# Designing a minibinder for a Ruminococcus DUF2019 protein

The binder covered a mostly helical surface, with both polar and greasy side chains, on a DUF2019 domain-containing protein from Ruminococcus sp. All structures and outcomes here came from prediction, and real binding may differ.

Target sequence: MELIIIKYIDYAIELEEINKDGLSHGNNLRRNNSLADKLRKIAKNIESKTPKCKNAFAELLRHDNSNVRMWCAHHILEVMNYDDETRKNALLIIKDASFVSYGEKLWLKNWINNNPQDALLI

Starting binder, 69 residues: SKEERELRSLYKELKSLAAQVRAIKKKYPPSDKKAQAEIAALMAKINAVLKKLKDFAPQNGGKIPEVDD

Predicted starting complex, target first:
């Protein structure tokens, strides 16, 4: 597994740990926002790499850690270019979360409004 | 929408609470016991607002507004 994908996983897991500890403790809010930016930058970098690297990144949609799956799903849709099957899998992860999260529900509503063709995938 | 109105309300509340903390810090020395208690109560309210804002983080690329206290 490529080092850049290992970094992505490690950062997403750190984000989960920070959120468990509480965002008001020490520099956790600033670290949360820095990690979010780092994950987005990694995804943009992987988008410009080989098809092999992009395929390995898409495997994170099936990672054991749900936070890794959710971050990967958002980035595949927001800053990367994959086929309809991969995009469908990412959208389904977010759709499932939208039943219990106002933030994901609002994100999905806005996404479909701006990308109406994606309604056909879910 | 209801969710968008709630998000805006949380941002306004966060900014208001932070401004109150800054005002107390400006007016009283750090050793003032009454001011310390007031700041602690305001920080508890700020933390509650941040917990609610975390649910909306997908709207902002996973980021949450910084608190200027």
């Amino acid at each position: 597994m490529e080092l850049i994908i290992i970094k992505y996983i490690d950062y997403a897991i750190e984000l989960e740990e920070i959120n468990k500890d509480g965002l008001s403790h020490g520099n956790n809010l600033r670290r949360n926002n820095s990690l979010a930016d780092k994950l987005r930058k990694i995804a943009k970098n992987i988008e410009s790499k080989t098809p092999k690297c992009k395929n390995a990144f898409a495997e994170l949609l099936r990672h054991d850690n749900s936070n890794v799956r959710m971050w990967c799903a958002h980035h595949i849709l927001e800053v990367m270019n994959y086929d309809d099957e991969t995009r469908k899998n990412a959208l389904l992860i977010i759709k499932d979360a939208s039943f219990v999260s106002y933030g994901e529900k609002l994100w999905l509503k806005n996404w479909i409004n701006n990308n109406p063709q994606d309604a056909l995938l879910i | 929408s209801k969710e968008e109105r709630e998000l805006r309300s949380l941002y306004k509340e966060l900014k208001s609470l932070a401004a109150q903390v800054r005002a107390i810090k400006k007016k009283y020395p750090p050793s003032d016991k009454k001011a310390q208690a007031e700041i602690a109560a305001l920080m508890a309210k700020i933390n509650a607002v941040l917990k609610k804002l975390k649910d909306f983080a997908p709207q902002n690329g996973g980021k949450i507004p910084e608190v200027d206290d």

The binder reached the target with helix 1, helix 2 and the loop that followed, spanning target residues N19 to D37 and Y102 to N110. Each mutant was made from the running best and compared with it.

## 1. Q36K, M43S, K54S

These helix 2 changes gave a better predicted binder, which became the running best. Positions 36 and 43 had no steady target contact before or after. K54 had rested on target N19 and L23, which the shorter serine only grazed. Binder K2 gained packing and a hydrogen bond with target Y102, but no single change could be credited.

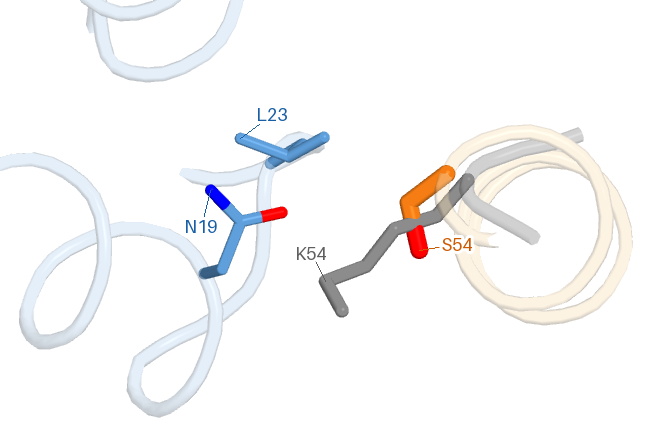
K54S near target N19 and L23, with the old side chain gray, the new one orange and target residues blue. In every panel, a dashed line is a polar contact in that particular model; a bond that most other predictions lack is treated as absent in the text.

## 2. E6A, E66D

This mutant was a poorer predicted binder and was dropped. Position 6 in helix 1 still just brushed target Y102, and the shorter acid at loop position 66 kept its salt bridge to target R30. The loss of binder E3's bridge to target K105 may have contributed.

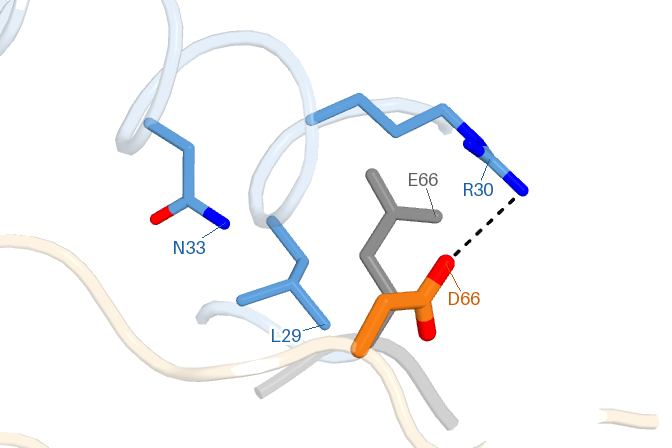
E66D with target L29, R30 and N33.

## 3. F56V, E66Q

The pair made a far poorer predicted binder. F56 in helix 2 had packed against target Y102, G103 and L106, contacts the small valine lost. Uncharged Q66 gave up the bridge to target R30, and binder K2 and E3 left target Y102.

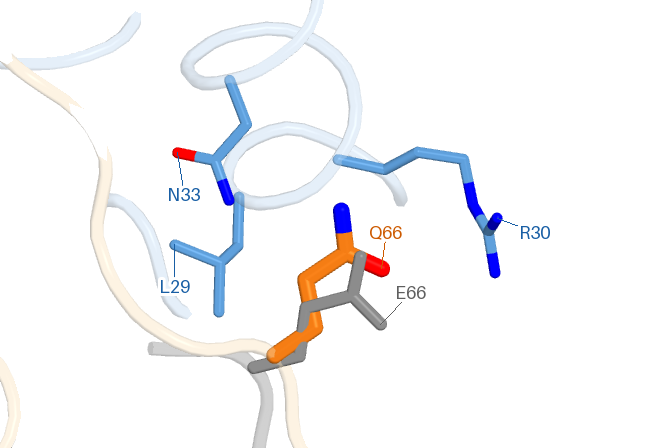
E66Q with target L29, R30 and N33.

## 4. L7R, S54D, Q59L

Predicted binding was about the same, so the running best stayed. Positions 7 and 54 lost only faint contacts. At helix 2 position 59, leucine kept the packing on target L106 and W107 but could not make glutamine's hydrogen bonds to target N110 and the G103 backbone, suggesting these were dispensable.

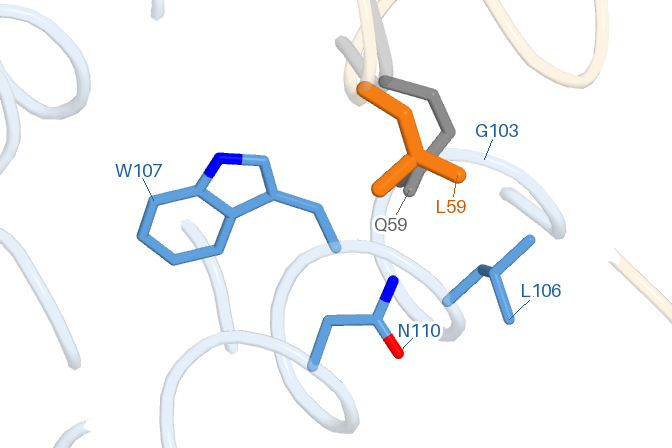
Q59L with target G103, L106, W107 and N110.

## 5. E4K, F56L, E66D

The result was a much poorer predicted binder. Lysine at 4 lost glutamate's contact with target L106, while D66 still paired with target R30. Of the ring's partners, L56 kept only target Y102, so leucine probably filled the site less well. Binder K2 and E3 again left that tyrosine.

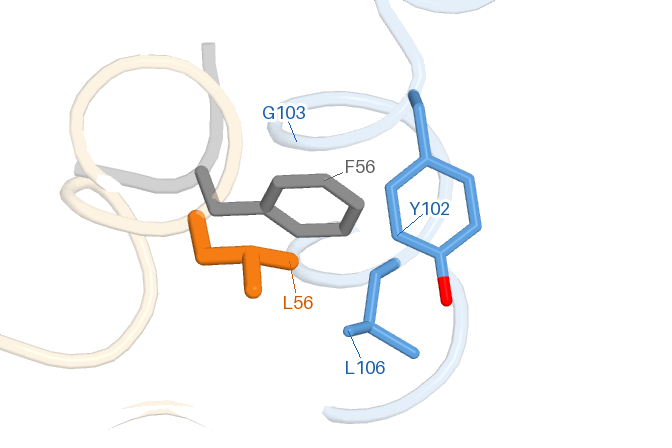
F56L with target Y102, G103 and L106.

## 6. Q59M, G61A, E66K

This mutant was a far poorer predicted binder, and could not be placed on the target reliably. Lysine at 66 plausibly repelled target R30. Alanine may also have constrained the loop where G61 had skimmed target A36, R40 and W71.

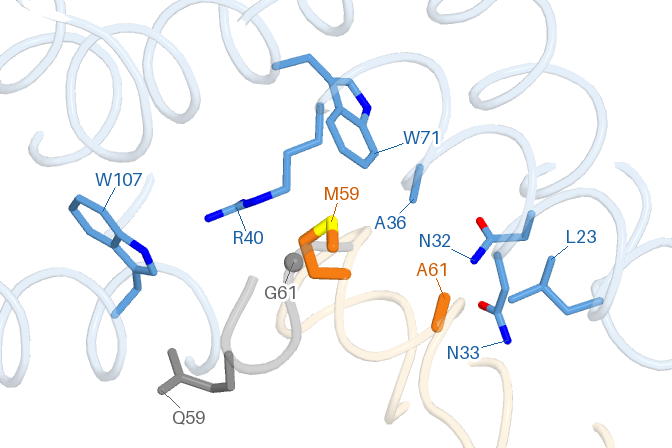
Q59M and G61A laid onto the earlier pose, with target residues including N32, W71 and W107.

## 7. K2L, P65G

A poorer predicted binder resulted. L2 lost lysine's packing and hydrogen bond with target Y102, and G65 lost proline's light touch on target L29. Binder E3 and E4 shed contacts too, a loosening of helix 1 that new packing by binder L50 and D55 apparently did not offset.

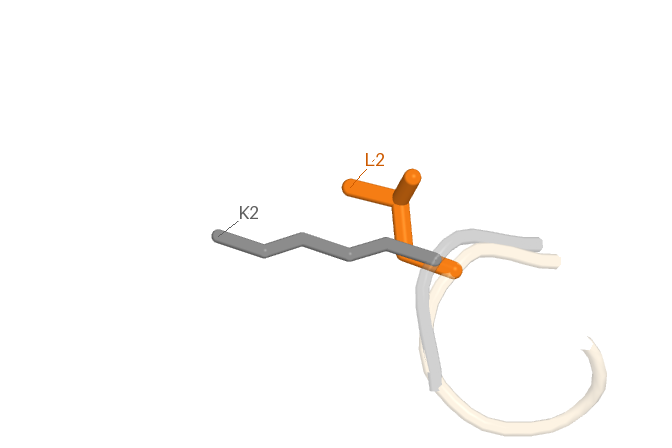
K2L, with the old binder laid onto the new pose and no target residue close enough to draw.

## 8. E3Q, F56Y, E66K

Together these made a much poorer predicted binder. Q3 lost its contacts with target Y102, K105 and L106, salt bridge included, and K66 lost the bridge to target R30. Y56 held no steady contact, perhaps because its hydroxyl did not fit where phenylalanine had packed.

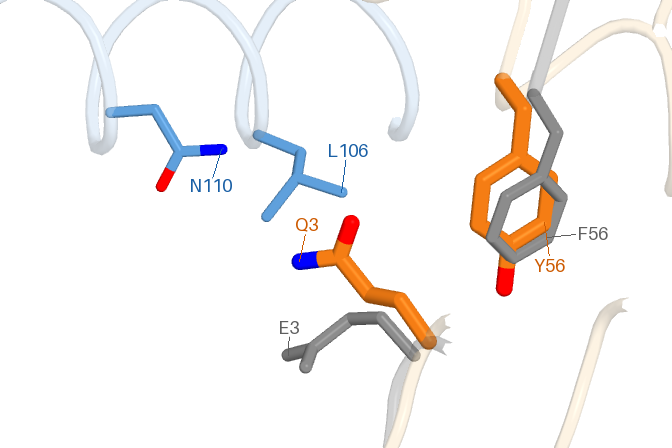
E3Q and F56Y near target L106 and N110, with the old binder laid onto the new pose.

## 9. P58M, Q59G

This pair gave a better predicted binder and was carried forward. P58 in helix 2 had sat on target G103, E104 and W107. The long, flexible methionine instead reached target M70, W71 and H74, a largely greasy, aromatic patch that likely suited it. G59 gave up glutamine's hydrogen bonds and merely grazed target W107. Binder E6 now packed on target Y102, and binder E3 switched its bridge from target K105 to K109.

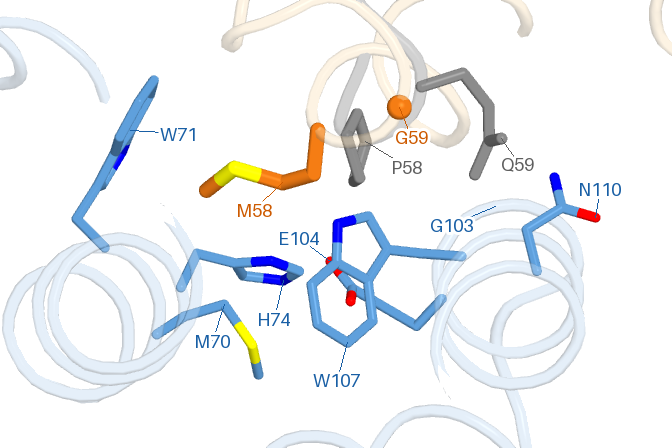
P58M and Q59G with target residues including M70, W71, H74 and W107.

## 10. E3G, N47P, M58I

The mutant was a far poorer predicted binder. G3 lost its packing and the bridge to target K109. Proline, which tends to disrupt helices, removed N47's hydrogen bond from helix 2 to target S24. The shorter, branched I58 fell back to target G103, E104 and W107, and the whole binder shifted.

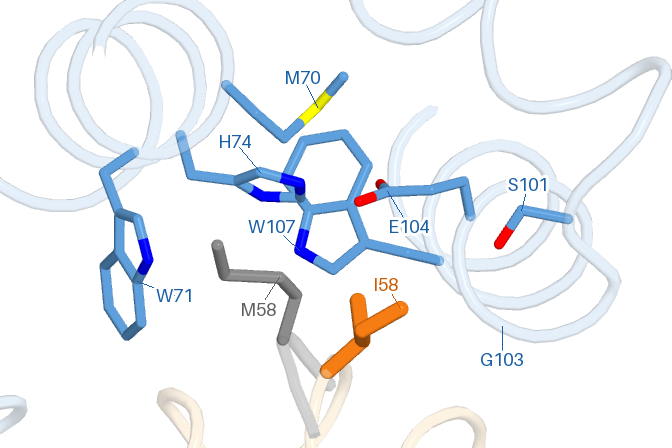
M58I with target residues including M70, W71, H74 and W107.

## 11. K2E, E6I, D55E

Predicted binding hardly changed, and the changes were not kept. E2 only brushed target Y102, while I6 still packed on it. In helix 2, E55 lost aspartate's hydrogen bonds to target S101 and the backbone of Y102 and G103. The contacts did not explain why this cost so little.

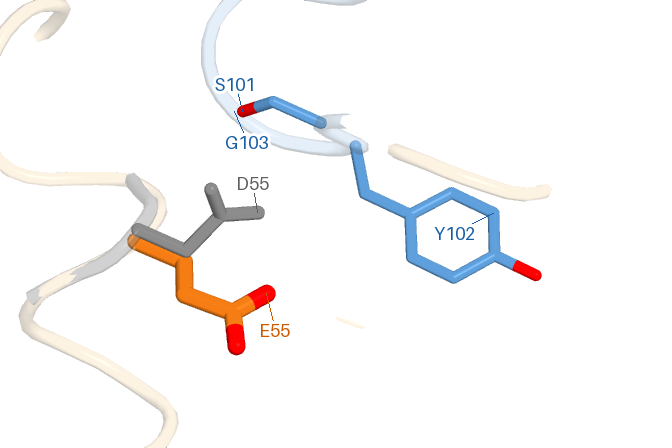
D55E with target S101, Y102 and G103.

## 12. E3R, F56Y, E66K

These produced a far poorer predicted binder with no dependable placement. Positive charges replaced the acids that had paired with target K109 and R30, probably turning attraction into repulsion. The hydroxyl of Y56 may have added to the damage.

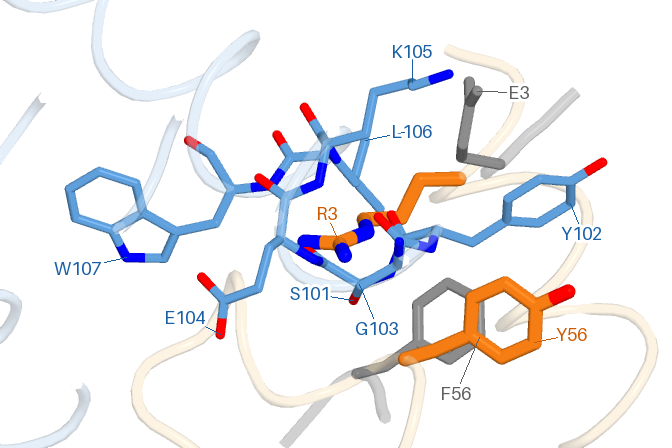
E3R and F56Y laid onto the earlier pose, beside target S101 to W107.

## 13. D55Y, M58L

This was a much poorer predicted binder. Bulky, neutral Y55 lost the hydrogen bonds to target S101, Y102 and G103. L58 kept target W71 and H74 but missed M70, perhaps for lack of reach.

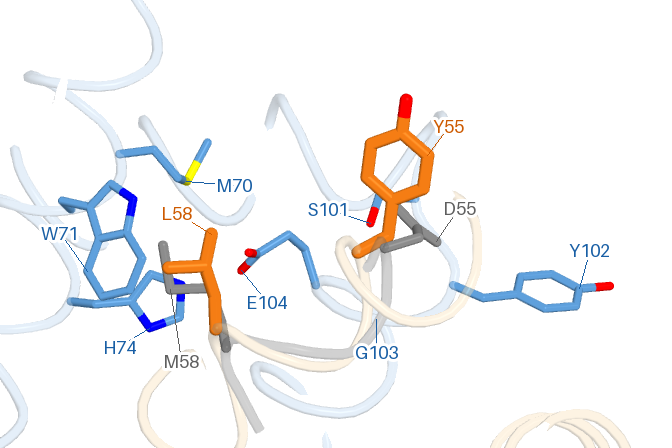
M58L and D55Y with target residues including M70, W71, H74 and S101.

## 14. D55Q, M58Y

Again the mutant was a far poorer predicted binder. Y58 kept methionine's partners and added packing on target E104 and a hydrogen bond to target N67, whereas Q55 lost aspartate's hydrogen bonds. Since glutamate had been tolerated at 55, losing the charge may have mattered, though the ring at 58 could also have been responsible.

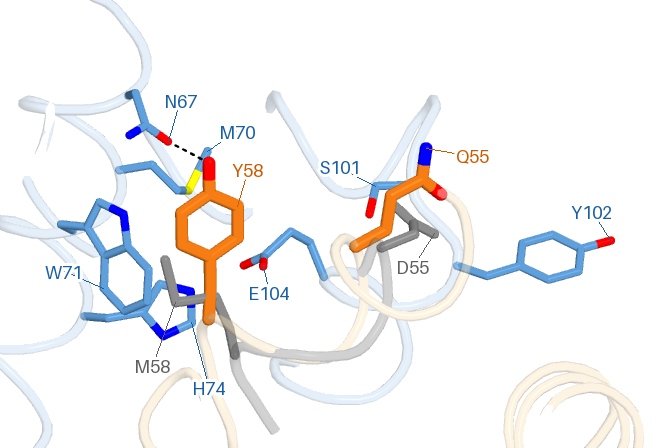
M58Y and D55Q with target residues including N67, M70, W71 and S101.

## 15. K15R, D69Q

These changes yielded a better predicted binder, the new running best. Neither position 15 in helix 1 nor position 69 at the chain's end touched the target steadily, before or after. Binder N47 gained a hydrogen bond to the backbone of target S24, so any effect was presumably indirect.

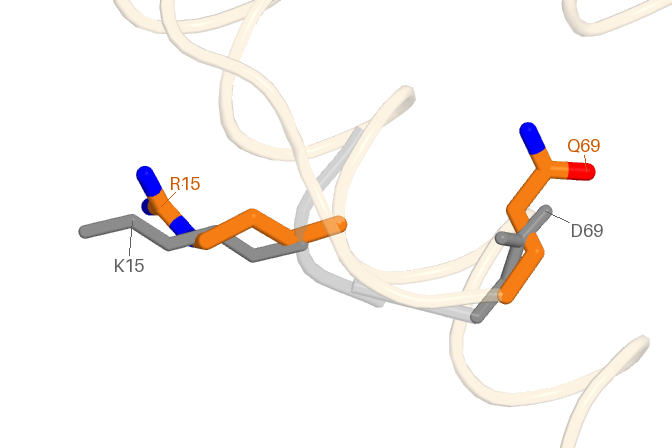
K15R and D69Q, with no target residue close enough to draw.

## 16. E6L, E66D

The mutant proved a poorer predicted binder and was set aside. L6 still packed on target Y102. D66 kept the salt bridge and its contact with target L29 but stopped packing on R30, hinting that glutamate's extra length was useful.

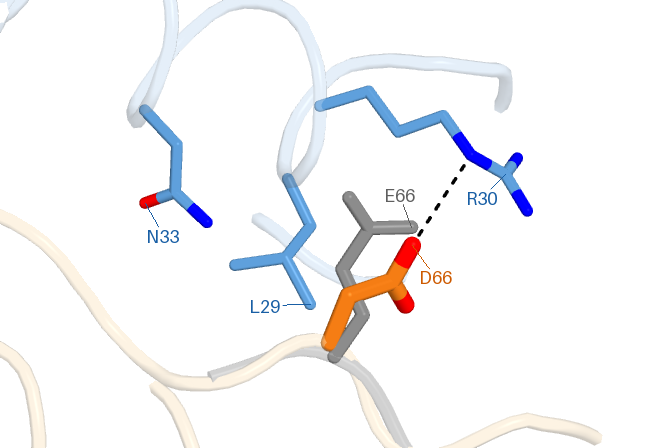
E66D with target L29, R30 and N33.

## 17. D55N, F56L, E66D

This combination was a far poorer predicted binder, whose position on the target was uncertain. It removed the charge at 55 and the ring at 56, both beside target Y102 and G103, and shortened the acid facing target R30. Their effects could not be separated.

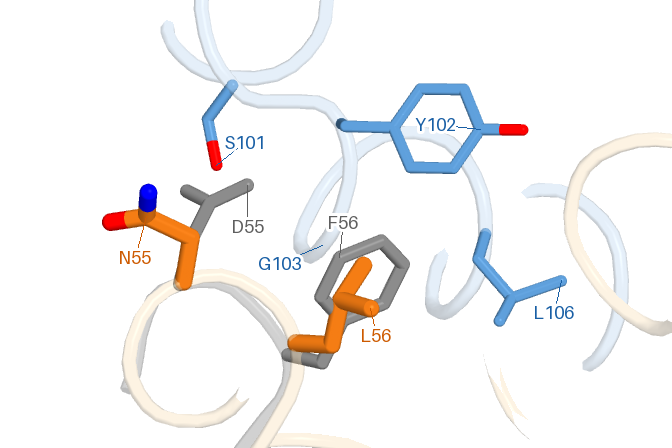
D55N and F56L with target S101, Y102, G103 and L106.

## The final design

Mutant 15 was the overall best, a far better predicted binder than the start, with a confidently modelled interface. It carried K15R, Q36K, M43S, K54S, P58M, Q59G and D69Q.

Final sequence: SKEERELRSLYKELRSLAAQVRAIKKKYPPSDKKAKAEIAALSAKINAVLKKLSDFAMGNGGKIPEVDQ

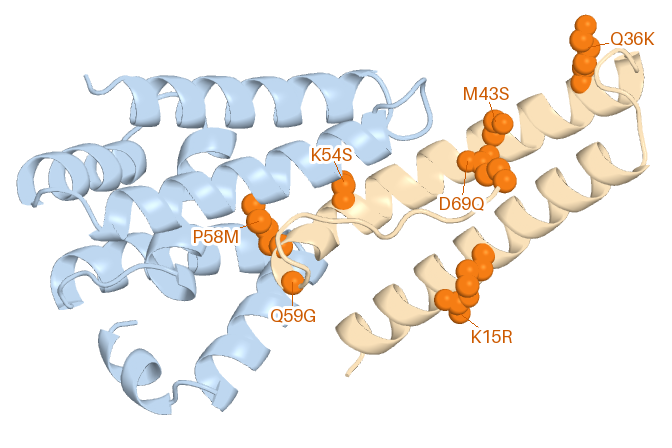
The final complex, with the target pale blue, the binder pale orange and side chains that differ from the start as orange spheres.

## What this target wants

The predictions favored phenylalanine at binder position 56 against target Y102, G103 and L106, an acid at 55 beside target S101, and methionine at 58 on target M70, W71 and H74. They also favored glutamate at binder positions 3 and 66, facing target K109 and R30, with helix 1 resting on target Y102. Binder N47 supplied hydrogen bonds to target S24, and K63 bridged to target D37, although K63 was never varied. Position 59 did not appear to need its hydrogen bonds.

The predictions disfavored mutants with a positive charge at 3 or 66, a neutral residue at 55, aspartate at 66, or valine, leucine or tyrosine at 56. Every mutant combined changes, so these preferences remained inferences.